# Interface mutations in a minibinder against a CHRD domain-containing protein

The binder covers a patch of β-strands and neighboring loops on a CHRD domain-containing protein from Sordariomycetes. Its first strand pairs with a target strand, and its third helix lies across the adjacent, largely nonpolar surface. All structures and outcomes here come from computation rather than experiment.

Target sequence: MKFSVAALALGLTAVMATPTKKIIHKGASAFPFAFTSTFSVYATPEEVVNPEGVYTGGLKGSKSWFNLGINSHEDIICYNISVSGFQGEYQSPALTATHIHQGAKGKSGPPRVVFPDPEGEGDVRTSIGCIKGPFVTGVKPNGGPDAGEGFTLSRIEQNPTDYYVDIHSSLAVPGAVRGQFKKGKGDC

Starting 65-residue binder: MSKQVGFKGLSQEELDELVEILMDEDEREEFMEEQEKDMDKDEKELLKLLVRFLIEMHQGKFPSQ

Co-folded model of the target and the binder:
């Protein structure tokens, strides 16, 4: 059995001379860094545009929060999505109706990530989980590769305002709600 | 094909109860063992990250809603 370890470092040197990374003071340890970035995106009907860039008004009375944690080294996104006031059926040509799209504010663009649609028995529906790339959306523009092919979450981190979240309804096919990513305050 | 793990339809009360389970080391390990028995290696790794996500959100390490 190999132990490059423990032994060592011991602490021996550390004990005598200098404080080391092994300092036992709890306050000295950093928080775990499971996520390279986090986002909270508020999605509303007023932000929805159709493919022509015309504001549609979405599904009045609906609203959603997308709480997202990204680990761009592993290409994993964790999500806690809630929607209230949703009406109609989830409807999209993609695998689900709950998406990250590429598109600047006021513009439409391809889906890049799809999430399981929120569910629940009350007014508020939820979807919570993690997804690891490569991402598959089920949308193949012009019969070409899937719109999620080649997409990586680091692209969101580099230019968050080029991306938005939305949820699509049979009563508001361009989207019930939409919200734009914003630059992370702590990531500046 | 994307790999994923998750829950749909949790109420806030159910989510709070889940987080209380996950905050206790012994209960968390029991929960993980139960969930993992039908998972492949990639799904187990995603579950571990999901558990961390939920704990860190509860601890206020993400922006408030």
């Amino acid at each position: 059995m190999k132990f490059s370890v423990a032994a060592l470092a011991l602490g021996l040197t550390a004990v005598m001379a200098t404080p080391t990374k092994k300092i036992i003071h709890k306050g000295a340890s950093a928080f775990p860094f499971a996520f390279t970035s986090t986002f909270s995106v508020y999605a509303t009907p007023e932000e929805v545009v159709n493919p022509e860039g015309v504001y549609t008004g979405g599904l009045k009375g609906s609203k959603s929060w997308f709480n997202l944690g990204i680990n761009s080294h592993e290409d994993i996104i964790c999500y806690n999505i809630s929607v209230s006031g949703f009406q109609g059926e989830y409807q999209s040509p993609a695998l689900t109706a709950t998406h990250i799209h590429q598109g600047a504010k006021g513009k439409s663009g391809p889906p890049r990530v799809v999430f399981p649609d929120p569910e629940g028995e009350g007014d508020v529906r939820t979807s919570i989980g993690c997804i690891k790339g490569p991402f598959v959306t089920g949308v193949k523009p012009n019969g070409g590769p899937d719109a999620g092919e080649g997409f990586t979450l680091s692209r969101i981190e580099q230019n968050p305002t080029d991306y938005y979240v939305d949820i699509h309804s049979s009563l508001a096919v361009p989207g019930a709600v939409r919200g734009q990513f914003k630059k992370g305050k702590g990531d500046c | 094909m994307s790999k994923q793990v998750g829950f749909k339809g949790l109420s806030q009360e159910e989510l709070d109860e889940l987080v209380e389970i996950l905050m206790d080391e012994d209960e968390r390990e029991e929960f993980m063992e139960e969930q993992e028995k039908d998972m492949d290696k990639d799904e187990k790794e995603l579950l571990k990250l999901l558990v961390r996500f939920l704990i860190e959100m509860h601890q206020g390490k993400f922006p408030s809603q």

Each mutant is compared with the parent sequence, the best design up to that point. Residues belong to the binder unless marked as the target's.

## 1. L15R and F53R

The predicted verdict on the L15R/F53R mutant is a severely impaired binder. In the parent sequence, L15 in helix 1 touches target I128, and F53 in helix 3 rests among target F35, L68, C78 and Y79. The mutant cannot be placed reliably. Burying a charge at position 53 is a plausible cause, although L15R may contribute.

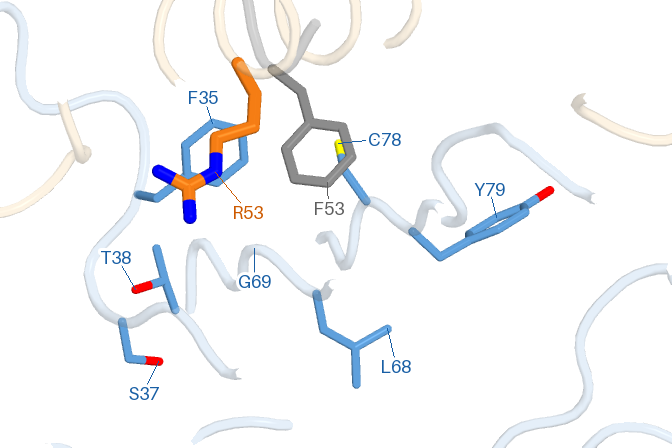
F53R is laid onto the parent pose near target F35, L68, C78 and Y79, with the old side chain gray, the new one orange and target residues blue. Each close-up shows one of several predicted models, with close polar atoms joined by dashes; the text counts only contacts that most of the models share.

## 2. G9H and E56V

When G9H and E56V are introduced, predicted binding weakens. Loop residue G9 hydrogen-bonds through its backbone to target T126, whereas H9 leans on target G120 instead. Position 56 in helix 3 loses only marginal contacts, so the loop may depend on glycine's flexibility.

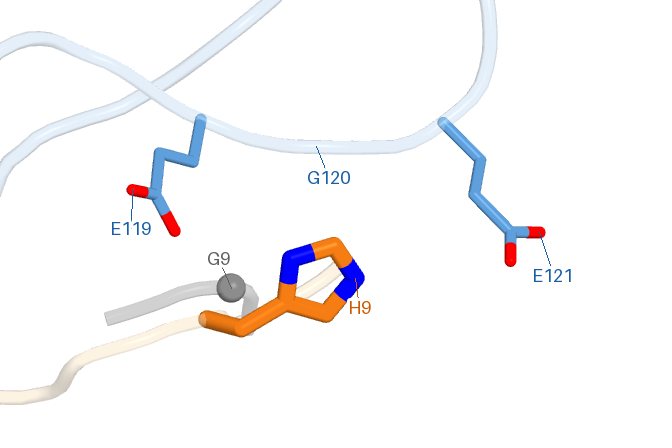
G9H is shown with target E119, G120 and E121.

## 3. F7L and L49Y

Predicted affinity with F7L and L49Y shows an improvement over the parent sequence. L7 preserves strand pairing with target I128. In helix 3, Y49 keeps target F35 and I76 and exchanges target C78 for N71, while E45 gains a salt bridge to target K132 as the pose shifts. Tyrosine may suit this partly polar patch, but neither mutation is tested alone. Both are carried forward.

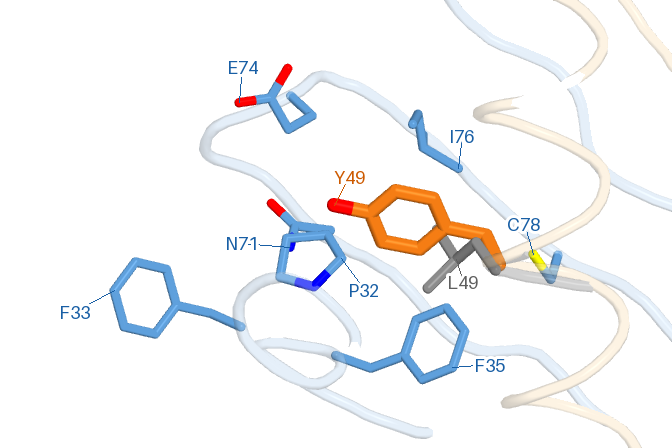
L49Y is shown with target F35, N71, I76 and C78.

## 4. L7P and L18K

With L7P and L18K applied, binding is expected to be reduced. P7 still touches target I128 but loses the backbone hydrogen bond, probably because proline has no amide hydrogen for strand pairing. New contacts, including K18 in helix 1 against target L10, do not compensate.

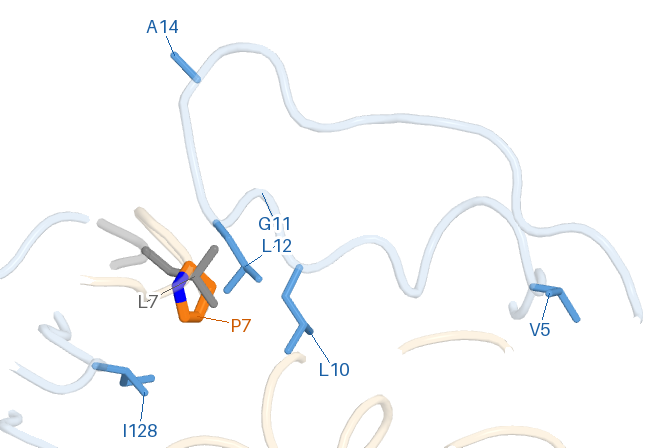
L7P is shown with target L10 and I128.

## 5. M1R and M57I

For this binder, M1R with M57I is predicted to be binding-neutral. Either residue at position 1 only grazes target P134 and V136. In helix 3, I57 keeps target N80 and gives up target N67 without evident cost.

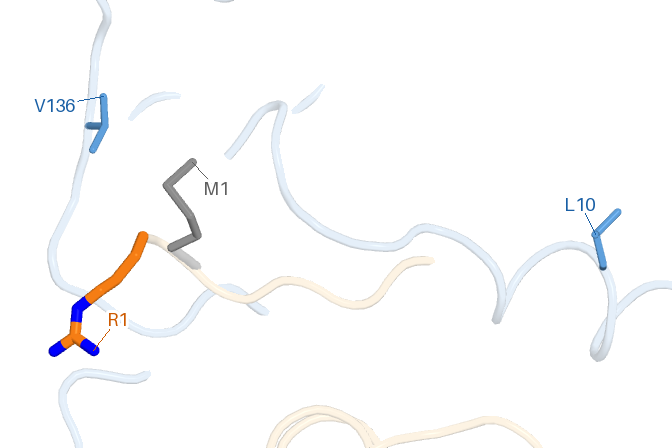
M1R is shown with target L10 and V136.

## 6. L50V and F53H

The L50V/F53H mutant is computed to be a greatly impaired binder. V50 retains leucine's contacts with target G129 and C130. H53 hydrogen-bonds to the backbone of target N67 but loses target L68, G69 and N80. Together with F53R, this suggests that the site prefers a nonpolar ring, though neither mutant isolates position 53.

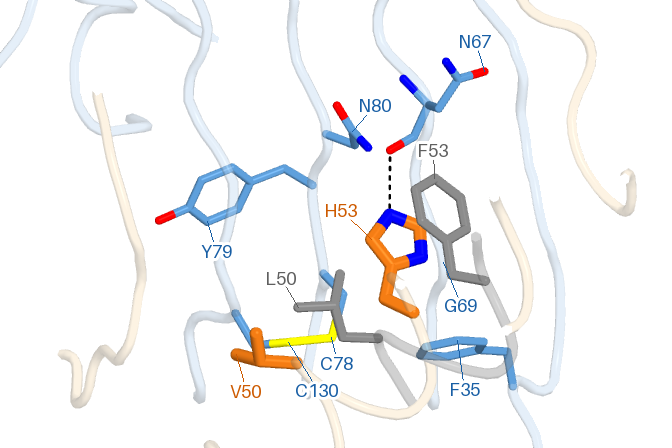
F53H and L50V are shown with target F35, N67, C78, Y79 and C130.

## 7. D26E and F62I

When D26E and F62I enter the parent sequence, modelled binding is essentially unchanged. Position 26 in helix 2 loses target K21. In the C-terminal loop, I62 keeps target T38 and trades target G69 for F35, apparently a comparable nonpolar fit.

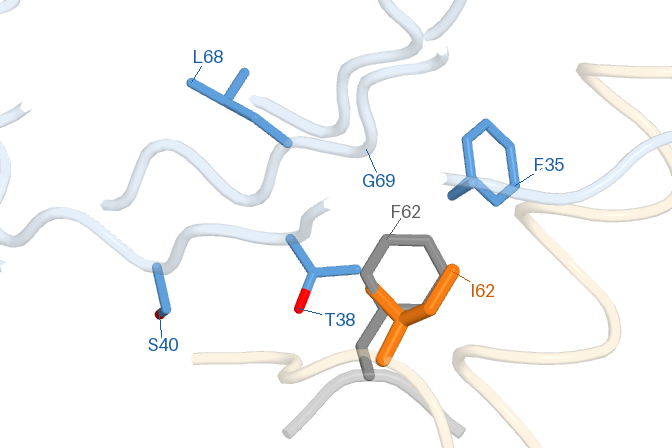
F62I is shown with target F35, T38 and G69.

## 8. F31W and M57Q

Computed affinity with F31W and M57Q rises above that of the parent sequence. M57 lies against target N67 and N80, whereas Q57 both touches and hydrogen-bonds to target N80. This pairing of amides may explain the gain. Position 31 in helix 2 has no stable target contact before or after, but an indirect effect remains possible. Both mutations are carried forward.

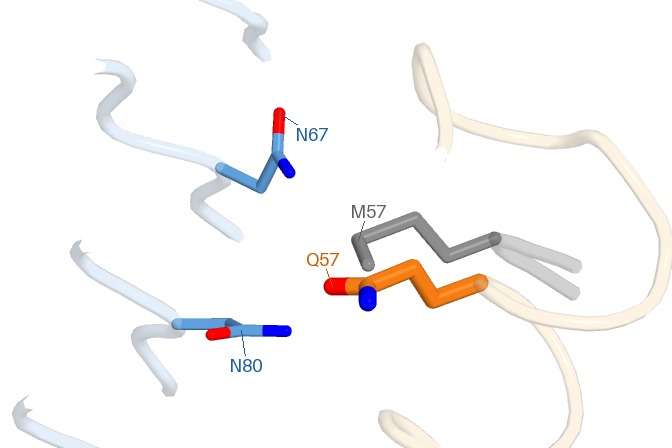
M57Q is shown with target N67 and N80.

## 9. D26E and P63A

With D26E and P63A applied, predicted binding is maintained. Position 26 loses a glancing contact with target I24, and A63 only skims target S40, on which proline rests. Both positions appear peripheral.

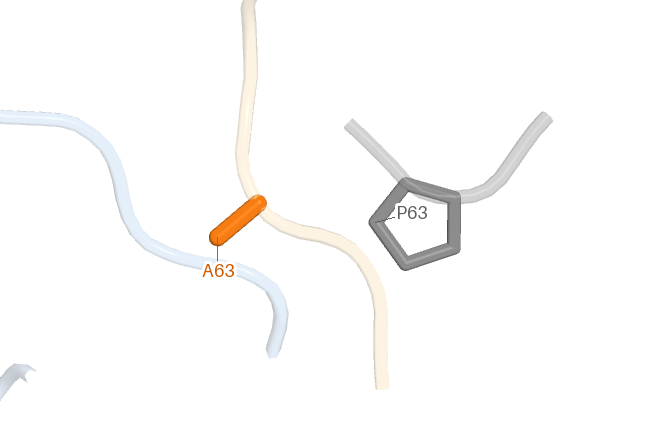
P63A is shown with no target residue near enough to draw.

## 10. K8N and L47Y

K8N with L47Y is predicted to hinder binding. Loop residue K8 lies against target E119, which the shorter, neutral asparagine hardly reaches. Position 47 in helix 3 loses a faint contact with target L8. Removing a positive charge beside a glutamate could account for the decline, but the effects are not separated.

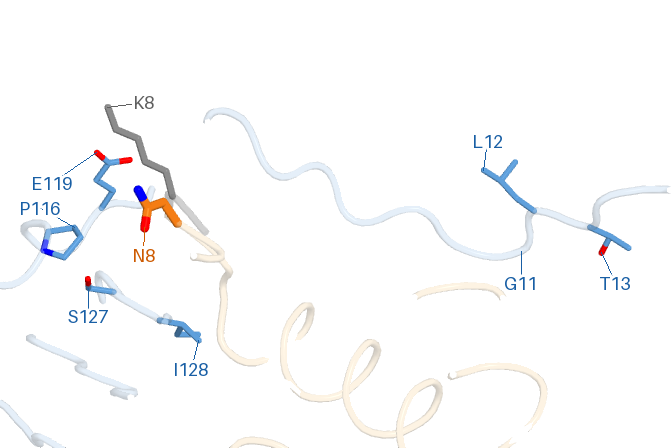
K8N is shown with target P116, E119, S127 and I128.

## 11. E30A and L46I

The modelled verdict on E30A/L46I is an equivalent binder. Alanine removes a hydrogen bond from helix 2 to target T20. In helix 3, I46 keeps target K132 and moves from target I76 to C130, suggesting that either aliphatic side chain fits.

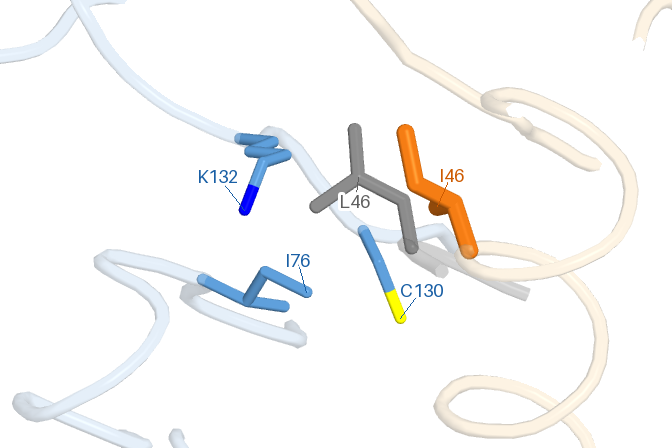
L46I is shown with target I76, C130 and K132.

## 12. P63A and Q65N

Introducing P63A and Q65N leaves predicted binding much as it is. A63 again loosens the contact with target S40, while terminal N65 reaches target W65, where glutamine has no lasting contact in the parent sequence.

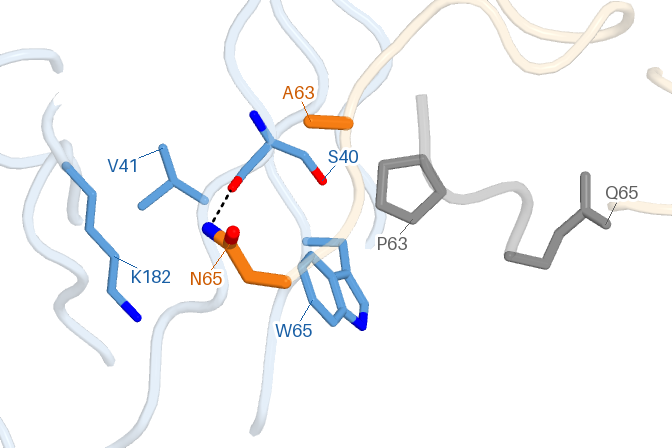
Q65N and P63A are shown with target S40 and W65.

## 13. E45L and F62I

Expected affinity with E45L and F62I shows no real departure from the parent sequence. E45 forms a salt bridge with target K132 but also sits near the like charge of target E74. Leucine removes both interactions and touches target I76, so the changes may cancel. I62 again adds target F35.

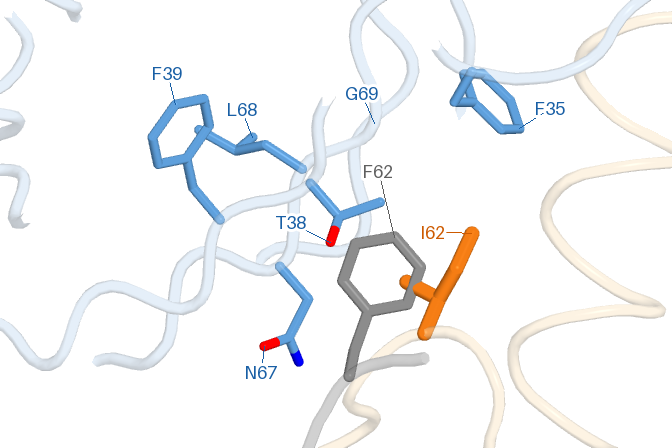
F62I is shown with target F35, T38 and L68.

## 14. L7Y and G9T

With L7Y and G9T in place, modelled binding is reduced. L7 makes backbone and side-chain contacts with target I128, and Y7 keeps neither. T9 also loses glycine's faint contacts around target T126. The bulkier tyrosine, the less flexible threonine or both may disturb this end of the strand.

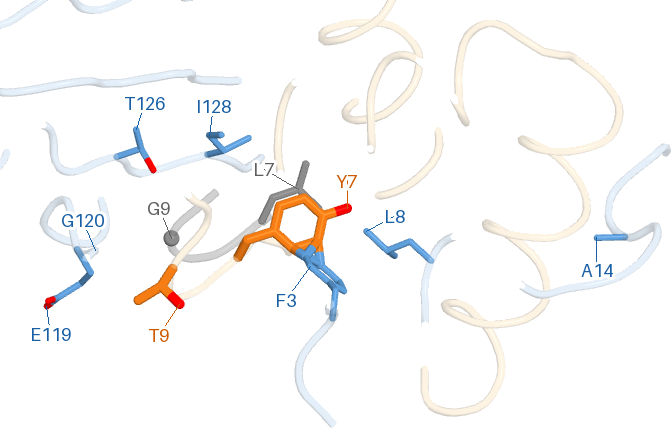
L7Y and G9T are shown with target E119, G120, T126 and I128.

## 15. I21Y and F62E

I21Y with F62E is computed to be neutral for binding. Position 21 in helix 1 has no stable target contact in either form. E62 loses phenylalanine's contact with target T38, which thus seems dispensable.

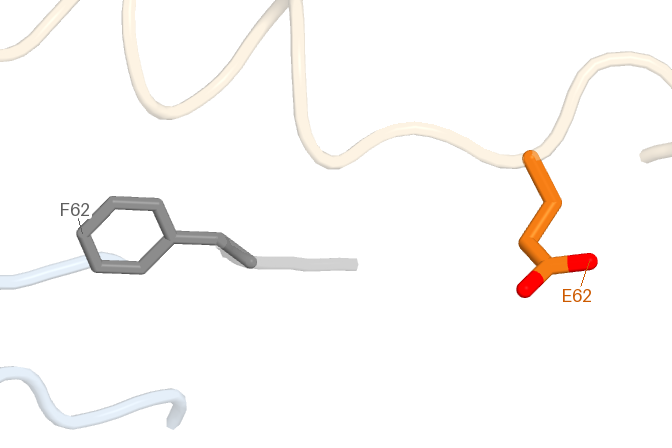
F62E is shown with no target residue close enough to include.

## 16. Q4D and L18E

The Q4D/L18E mutant is predicted to be an impaired binder. Strand position 4 stays against target I131, while position 18 moves from target M16 to target V5. The contacts do not clearly explain the decline, although both new carboxylates adjoin nonpolar side chains.

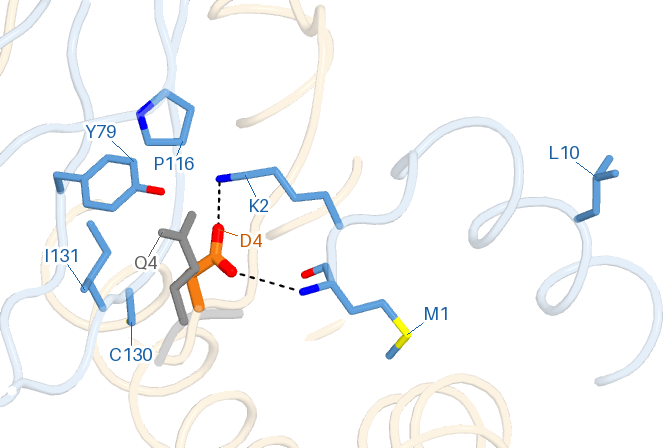
Q4D is shown with target P116, C130 and I131.

## 17. Q4G and E27Y

When Q4G and E27Y are introduced, computed binding is essentially unchanged. G4 loses most of the contact with target I131, and position 27 in helix 2 goes from brushing target K21 to resting on target P19. The glutamine side chain seems unnecessary, unless new contacts offset its loss.

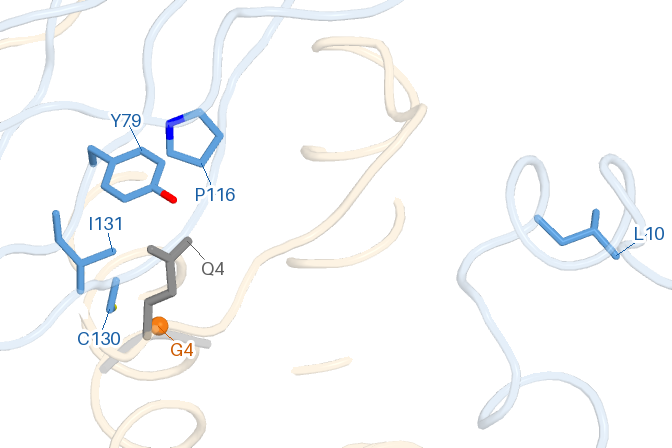
Q4G is shown with target Y79, C130 and I131.

## 18. E17D and F62R

Predicted affinity with E17D and F62R is about level with the parent sequence. Neither acid at position 17 in helix 1 steadily contacts the target. R62, like E62, loses target T38 without apparent penalty.

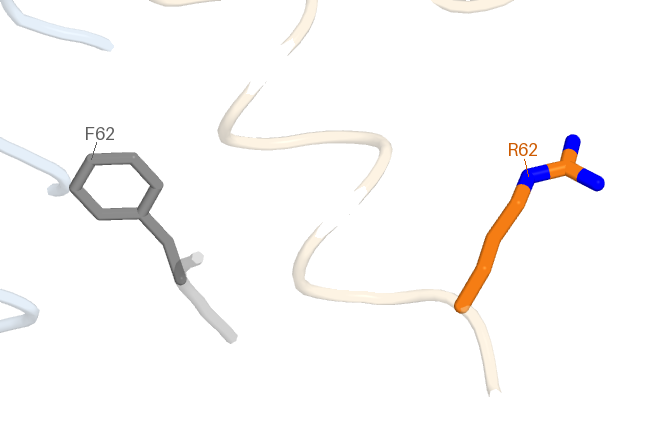
F62R is shown with no target residue within drawing range.

## The resulting design and the target's preferences

The best design carries F7L, F31W, L49Y and M57Q. It is predicted to bind better than the starting sequence, with a confidently modelled interface.

Final sequence: MSKQVGLKGLSQEELDELVEILMDEDEREEWMEEQEKDMDKDEKELLKYLVRFLIEQHQGKFPSQ

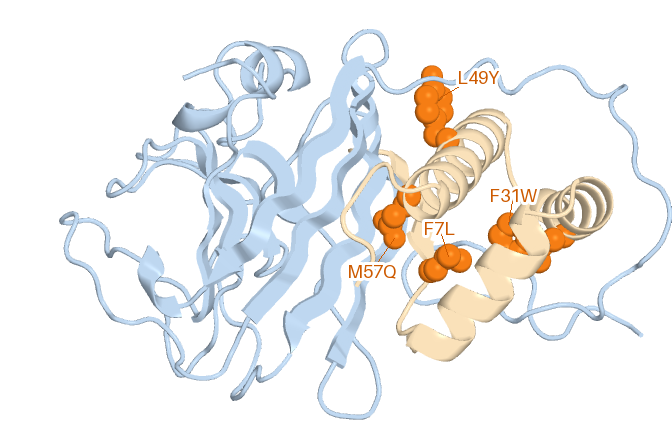
The final complex is shown with the target pale blue, the binder pale orange and the side chains that differ from the start as orange spheres.

The predictions favor a strand whose backbone at K3, V5 and L7 pairs with target K132, C130 and I128. Leucine or phenylalanine at position 7 preserves that pairing, and the following loop appears best served by lysine at 8, near target E119, and glycine at 9.

In helix 3, they favor phenylalanine at 53 among target F35, L68, C78 and Y79, with aliphatic side chains at 46 and 50. Tyrosine at 49 and glutamine at 57 appear to suit the polar margins at target N71 and N80, although each arrives with a second mutation. Positions 26, 62 and 63 tolerate the substitutions tried.

Subject to the same caution about paired mutations, the predictions disfavor proline or tyrosine at 7, larger residues at 9, acids at 4 and 18 together and, most strongly, a charged or polar side chain at 53.